# Tuning a nanobody against a Novosphingobium porin

The target is a porin from Novosphingobium, possibly one domain of it: MNCLNLAAIGLHLLSIHEKPGYNDQNYGLYAQSECGFVVGGYYNSYRRPSFQIGWRAETDHLPLFFEIGGVTGYPNHLIEPYAMAGVKLGPLRVGFVPHVTGVNKTSVVHAVVQFKL

Starting nanobody, numbered sequentially like the target: QWQLVESGGGLVQAGGSLRLSCTASGFTRPPFVMAWYRQTAGNEREWVAFILRGGIAEYAKSVKGRFTISRDNAKNTVYLQMNSLKPEDTAVYYCATISLSPGGFPLAHWGQGTPVTVSS

Predicted complex (target, then binder):
Amino acid sequence: MNCLNLAAIGLHLLSIHEKPGYNDQNYGLYAQSECGFVVGGYYNSYRRPSFQIGWRAETDHLPLFFEIGGVTGYPNHLIEPYAMAGVKLGPLRVGFVPHVTGVNKTSVVHAVVQFKL
Amino acid sequence: QWQLVESGGGLVQAGGSLRLSCTASGFTRPPFVMAWYRQTAGNEREWVAFILRGGIAEYAKSVKGRFTISRDNAKNTVYLQMNSLKPEDTAVYYCATISLSPGGFPLAHWGQGTPVTVSS
């Protein structure tokens, strides 16, 4: 697999935040390489644009995926780390970002749809 | 504890219509995702459509424009309105959900399937 080859295009659809007051309509686009590298952007939890860069691993046997990376556009730091794990259902991925004290303010469930190229 | 009950399958002539229903019970909140898949003998399940709790829906290319997914969150029910049916739409149709556990983790669930036959 080649990290320079584009494998998929995806859409950020929406989120559900554990705590009230956050924007759930996290629309955006991303691209994923064959080795799992992810770059994209979306309208974030604070109604601001975010740029993301990350890495996603997906399993072949189980309907699971994991992703780690960094995002911009959040108020406390220039770049915020994130980690997400979740399930696949066809082109849909639904992930969970746990609440980690000192890193983020709320856990998040996030949905994307992905189209293989 | 949870259950997915599909209904509405049957035999229909090409060009006809069917409406599938799937009711989810045993979930504390409406499922985050409700979806339809289909399977023909000897093949893997094929995604047909999904709809999120907020109403965002997407469709497989082969059914877009002919099928419509909708949901009633008060009844925890998803519908698939299938119009302009073709013989190649013949399959067992499965309801699927992604629900959120109490800790927020997504969990996938499958129904038992409802057969649909489209005769030429």

All structures and outcomes here are computed predictions, not measurements, and real binding may differ.

## Round 1: isoleucine 98 to arginine

If this swap were made in the binder, would binding suffer?

Prediction: Yes, severely. In the starting design, Ile98 of CDR3 rests against target Val87, Leu89 and Val94. With arginine, the nanobody cannot be placed reliably on the target. These hydrophobic neighbours probably offer nothing to offset the cost of burying a charge. The starting design remains the current lead.

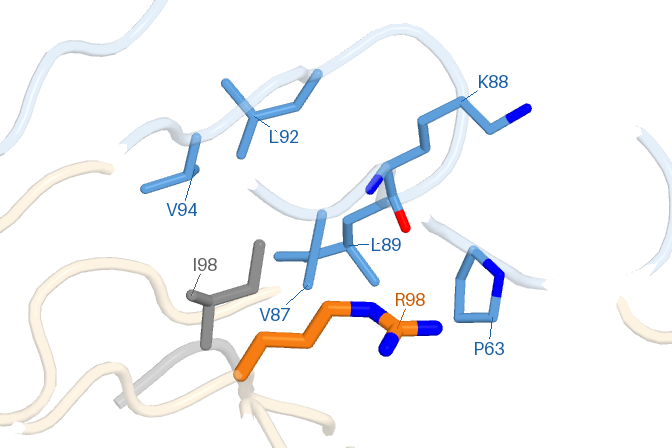
Isoleucine 98 to arginine near target Val87, Leu89 and Val94, with the old side chain gray, the new one orange and target residues blue. Each close-up shows one of several predicted models, with close polar atoms joined by dashes; the text counts only contacts that most of the models share.

## Round 2: isoleucine 56 to serine, isoleucine 98 to arginine, glycine 104 to phenylalanine, leucine 107 to serine

Do these swaps hurt binding?

Prediction: Yes, badly. No dependable binding arrangement emerges. In the current lead, Ile56 of CDR2 touches target Leu14, while Gly104 and Leu107 of CDR3 have little or no steady contact. Arg98 is damaging alone and could account for the loss, so the other swaps cannot be judged.

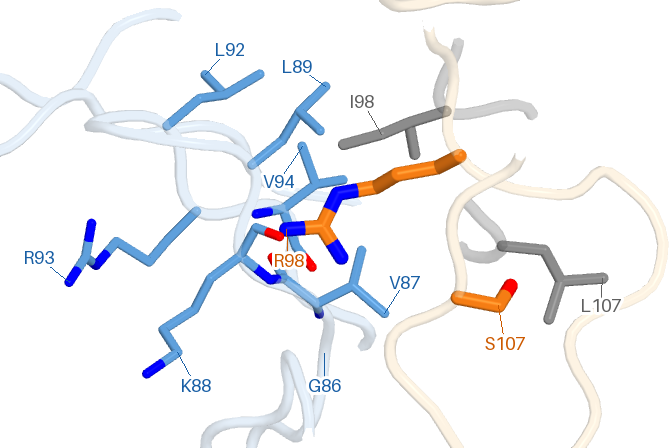
Isoleucine 98 to arginine and leucine 107 to serine, overlaid on the earlier pose near target Val87, Leu89 and Val94.

## Round 3: phenylalanine 32 to tryptophan, glycine 54 to serine, glutamate 58 to phenylalanine, glycine 104 to leucine

Would this variant lose its grip?

Prediction: No, its grip would tighten. In CDR1, Trp32 keeps target Leu14 and Ala111, adds Leu13, and gives up Ile16, Val94 and Val109. Binder Leu100 and Pro102 pick up target Ile16. In CDR2, Phe58 reaches target Phe115, where glutamate has no steady partner. Binder Ser54 makes no lasting contact, and Leu104 only grazes the target.

Broader hydrophobic coverage may explain the gain, though no single swap can be credited. All four carry forward in the current lead.

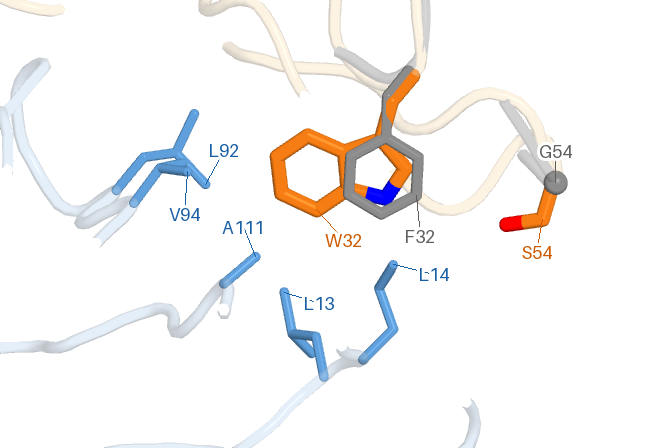
Phenylalanine 32 to tryptophan and glycine 54 to serine, with the old binder overlaid on the new pose, near target Leu13, Leu14 and Ala111.

## Round 4: glycine 103 to aspartate

What is the binding outcome of this swap?

Prediction: A large reduction. Gly103 of CDR3 brushes target Glu18, Phe96, Ser107 and Val109, and the aspartate variant has no reliable placement. Its negative charge may be repelled by target Glu18, or the loop may miss glycine's flexibility.

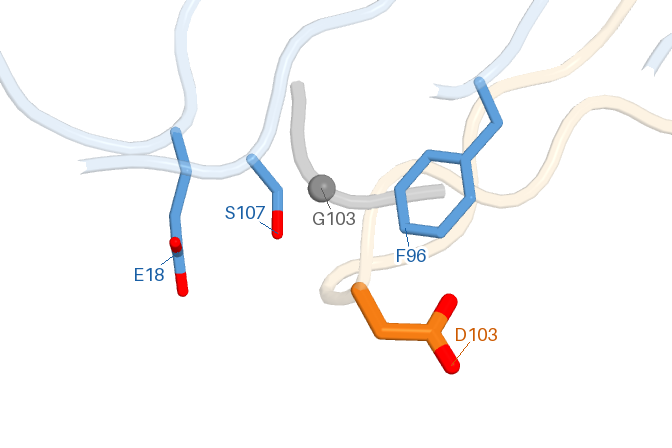
Glycine 103 to aspartate beside target Glu18, Phe96 and Ser107.

## Round 5: phenylalanine 50 to proline, phenylalanine 58 to glutamate, glycine 103 to alanine, leucine 104 to tryptophan

If these swaps were made, would binding suffer?

Prediction: Yes, greatly. The bound structure becomes uncertain. The swaps remove two CDR2 rings: Phe50, which lies on target Pro91, Leu92 and Val113, and Phe58, which meets target Phe115. Proline may also distort the backbone, and larger residues at 103 and 104 may crowd CDR3. These possible causes cannot be separated.

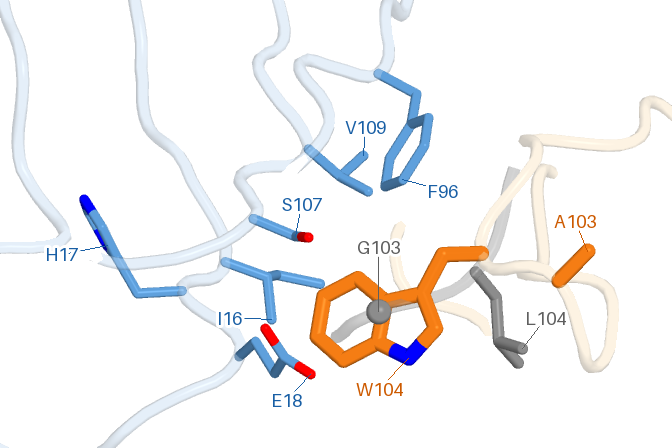
Leucine 104 to tryptophan and glycine 103 to alanine near target His17, Glu18 and Phe96.

## Round 6: isoleucine 98 to valine, leucine 100 to phenylalanine, proline 102 to leucine, proline 106 to serine

Does this set of CDR3 swaps hurt binding?

Prediction: Yes, severely. In the current lead, Ile98 and Pro106 share target Val87 and Val94, while Leu100 and Pro102 share target Ile16. The variant finds no convincing fit. Replacing two prolines may loosen the loop just as its hydrophobic side chains change shape.

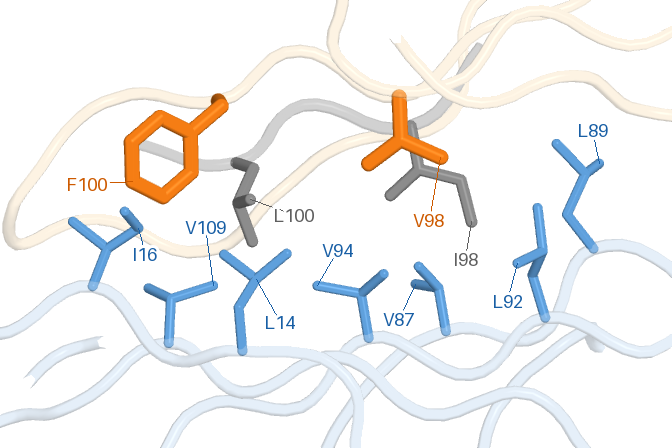
Leucine 100 to phenylalanine and isoleucine 98 to valine, overlaid on the earlier pose near target Ile16, Val87 and Val94.

## Round 7: phenylalanine 50 to isoleucine

Would this variant lose its grip?

Prediction: No, its grip stays about the same. Binder Ile50 keeps target Pro91 and Leu92 and trades Val113 for Leu89. Elsewhere, framework Glu44 gains a hydrogen bond to target His61, while framework Tyr37 loses one to the backbone of target Leu89. A branched hydrophobic side chain seems to serve as well as a ring here. The current lead keeps Phe50.

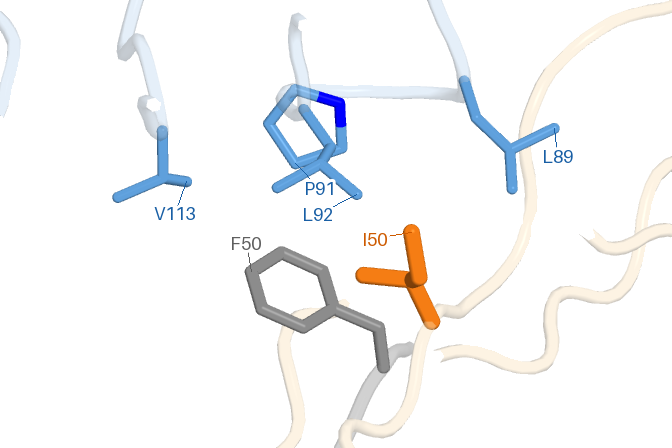
Phenylalanine 50 to isoleucine among target Leu89, Pro91, Leu92 and Val113.

## Round 8: tryptophan 32 to phenylalanine, phenylalanine 58 to glutamate, serine 99 to alanine, leucine 104 to glycine

What do these swaps do to binding?

Prediction: They reduce it sharply. Three of them restore starting residues. Binder Phe32 recovers its original contacts, but Glu58 lets go of target Phe115, and binder Leu100 loses target Leu14 and Ile16. Binder Ala99 lacks serine's faint touch on target Val94. The result suggests that the round 3 residues matter as a group, although the swap at 99 may contribute.

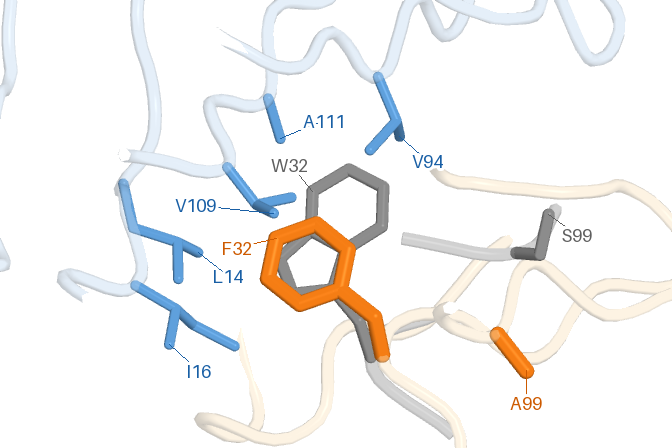
Tryptophan 32 to phenylalanine and serine 99 to alanine, with the old binder overlaid on the new pose, near target Leu14, Ile16 and Val94.

## Round 9: tryptophan 32 to methionine, phenylalanine 50 to methionine, alanine 96 to valine, proline 106 to valine

Would binding suffer with these swaps?

Prediction: Yes, heavily. No trustworthy complex emerges. All four binder positions contact the target in the current lead, including Ala96 at target Leu89 and Pro106 at target Val87, Val94 and Gly95. Every replacement is hydrophobic, which suggests that shape and rigidity matter as well as greasiness.

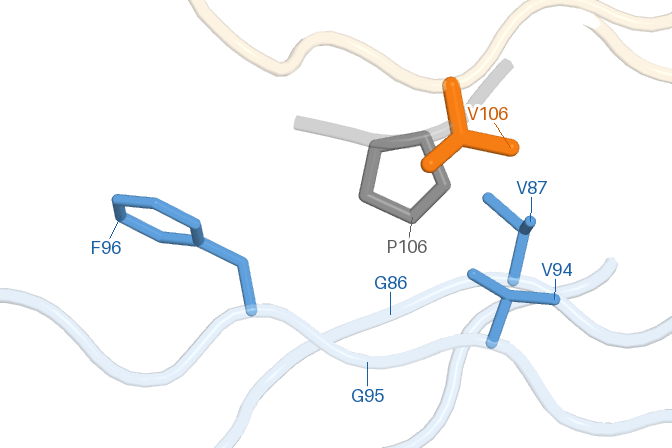
Proline 106 to valine near target Val87, Val94 and Gly95.

## Round 10: alanine 108 to leucine

Does this swap hurt binding?

Prediction: No, it helps. Ala108, late in CDR3, only skims target Leu89, whereas leucine reaches target Pro63 and Val87. The longer side chain probably covers hydrophobic surface that a methyl group leaves exposed. The framework hydrogen bonds shift as in round 7, where binding holds steady, so they are a less likely cause. Leu108 joins the current lead.

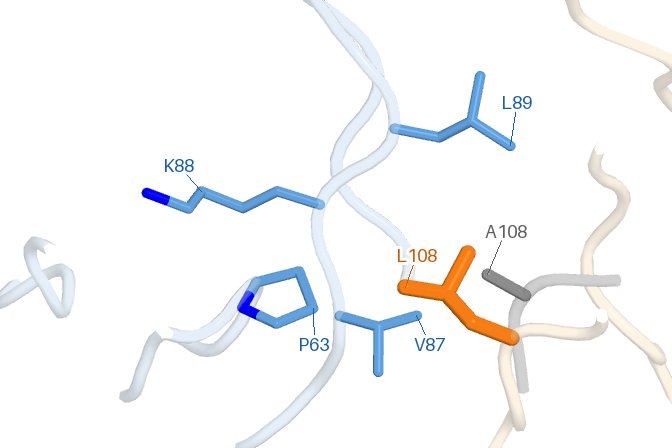
Alanine 108 to leucine beside target Pro63, Val87 and Leu89.

## Round 11: glycine 103 to aspartate

With Leu108 now in the binder, would this swap loosen its grip?

Prediction: Yes, its grip would loosen. This time the complex can be modelled. Binder Asp103 brushes target Phe96 but loses glycine's light contact with Glu18 and Ser107. Binder Leu104 settles against target Glu18 and Phe96, while binder Leu100 and Pro102 leave target Ile16. The loop may be shifting to keep the two negative charges apart.

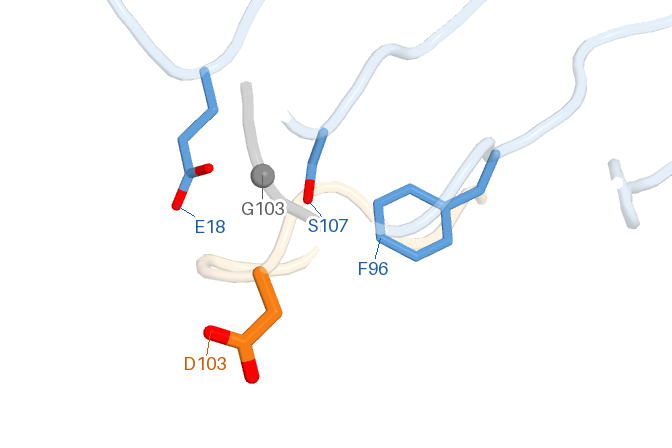
Glycine 103 to aspartate near target Glu18, Phe96 and Ser107.

## Round 12: leucine 100 to glutamine

What is the binding outcome here?

Prediction: A steep reduction. Leu100 of CDR3 sits against target Ile16 and Val94, whereas glutamine hardly reaches Ile16. A polar amide is probably a poor match for side chains that cannot hydrogen bond with it. A new contact between binder Pro102 and target Glu18 does not compensate.

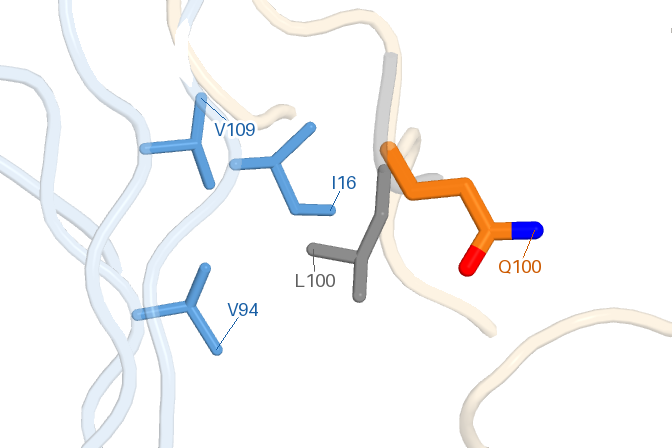
Leucine 100 to glutamine near target Ile16, Val94 and Val109.

## Round 13: phenylalanine 58 to histidine

If this swap were made, would binding suffer?

Prediction: No, it would hold steady. Binder Phe58 lies against target Val113 and Phe115, and the more polar histidine keeps neither contact. Either this patch contributes little, or shifts elsewhere offset the loss, such as binder Leu104 meeting target Glu18 and Phe96. The current lead keeps Phe58.

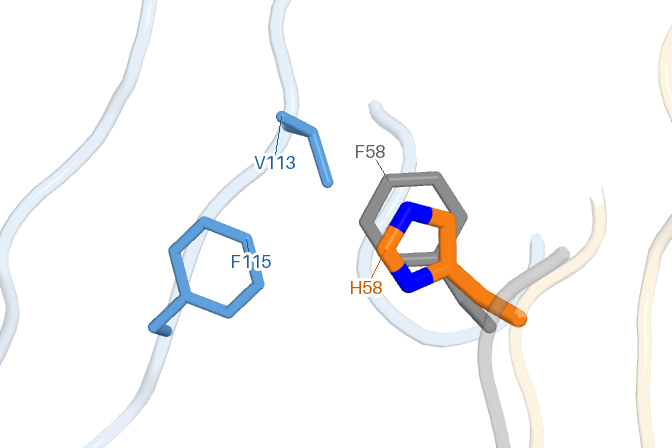
Phenylalanine 58 to histidine beside target Val113 and Phe115.

## Round 14: arginine 29 to tyrosine

Does this CDR1 swap hurt binding?

Prediction: No, it improves binding. Neither residue touches the target steadily, so direct contacts do not explain the gain. Nearby, binder Trp32 gains target Ile16, Val94 and Val109 and loses Leu92, which hints at an indirect effect on how CDR1 sits. Tyr29 carries forward in the current lead.

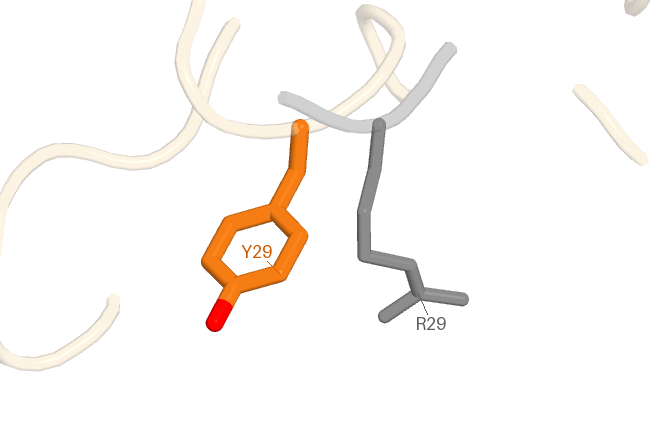
Arginine 29 to tyrosine, with the old binder overlaid on the new pose and no target residue close enough to draw.

## Round 15: tryptophan 32 to proline, valine 33 to isoleucine, serine 54 to asparagine, isoleucine 98 to arginine

Would this variant lose its grip?

Prediction: Yes, its grip would loosen drastically. Its position on the target is unresolved. Binder Arg98 again brings charge to a hydrophobic site, and Pro32 removes the ring that spans target Leu14, Ile16, Val94, Val109 and Ala111. Any effects of the milder swaps at 33 and 54 are hidden.

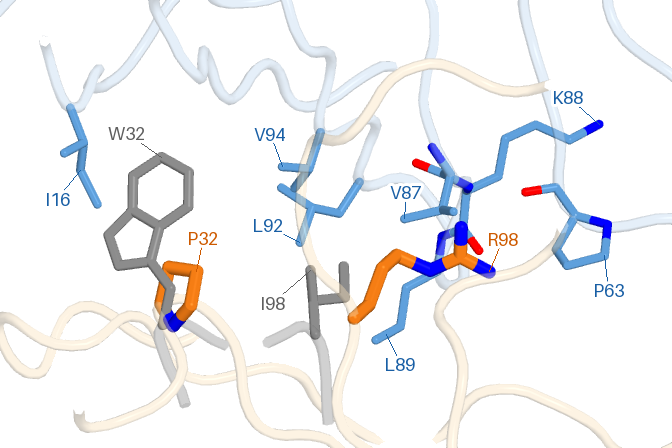
Tryptophan 32 to proline and isoleucine 98 to arginine, overlaid on the earlier pose near target Ile16, Leu89 and Val94.

## Round 16: phenylalanine 58 to tyrosine, isoleucine 98 to threonine, glycine 103 to threonine, phenylalanine 105 to tryptophan

What is the binding outcome of this combination?

Prediction: No meaningful shift. Binder Tyr58 retains target Val113 and Phe115, and Thr98 retains target Val87, Leu89 and Val94. Binder Thr103 grazes target Glu18 and Phe96, while Trp105 keeps target Phe96 and adds Ala85 and Pro98. Small, uncharged threonine appears acceptable where arginine and aspartate are not, though gains and losses could be cancelling. The current lead is unchanged.

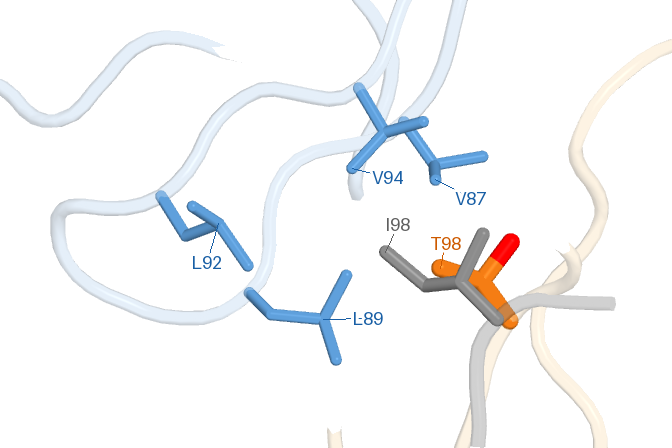
Isoleucine 98 to threonine among target Val87, Leu89 and Val94.

## Round 17: valine 33 to methionine

If this swap were made, would binding suffer?

Prediction: Yes, greatly. Val33 of CDR1 touches target Leu92, and methionine adds Leu89. Neighbouring binder Trp32 trades target Ile16, Val94 and Val109 for Leu13 and Leu92. It loses the same partners harmlessly in round 16, so the contacts do not fully explain the drop. The longer side chain may crowd a snug site, and the swap is not kept.

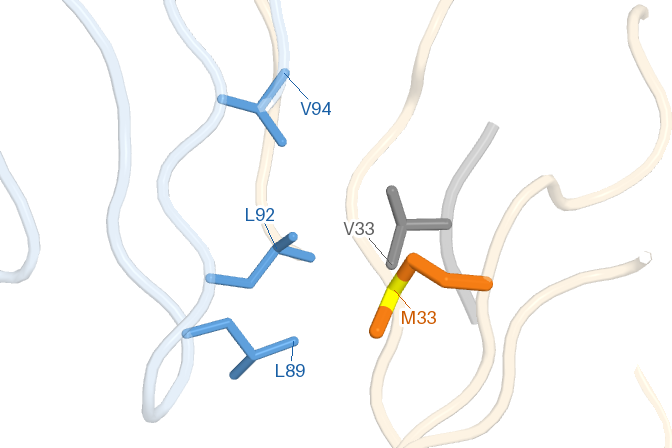
Valine 33 to methionine near target Leu89, Leu92 and Val94.

## The resulting design and what the target wants

The best design comes from round 14 and is predicted to bind far better than the start. It combines Tyr29, Trp32, Ser54, Phe58, Leu104 and Leu108.

Final sequence: QWQLVESGGGLVQAGGSLRLSCTASGFTYPPWVMAWYRQTAGNEREWVAFILRSGIAFYAKSVKGRFTISRDNAKNTVYLQMNSLKPEDTAVYYCATISLSPGLFPLLHWGQGTPVTVSS

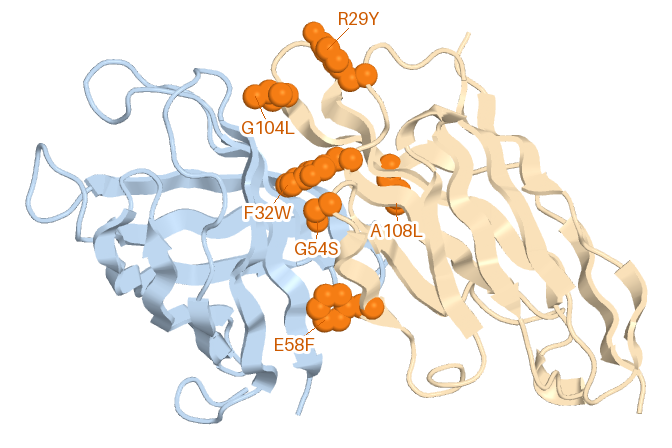
The whole final complex, with the target pale blue, the binder pale orange and side chains that differ from the start as orange spheres.

The predictions favor a closely fitted hydrophobic face laid across the target's strands. In CDR3, that means compact, uncharged Ile98 against target Val87, Leu89 and Val94, a nonpolar Leu100, and Leu108 reaching target Pro63. Binder Leu104, Phe105 and Pro106 gather around target Phe96.

In CDR1, they favor aromatic Trp32 over target Leu14 and Ile16, a short Val33 at target Leu92, and tyrosine over arginine at 29. Framework Tyr37 and Trp47 hold the target's Leu89 to Pro91 turn, with Tyr37 hydrogen bonding to the backbone of target Gly90. CDR2 is more forgiving, accepting isoleucine at 50 and histidine at 58.

The predictions argue against arginine at binder position 98, aspartate at 103, glutamine at 100 and methionine at 33. They also suggest caution in replacing several fitted rings or loop prolines at once, even with other hydrophobic residues.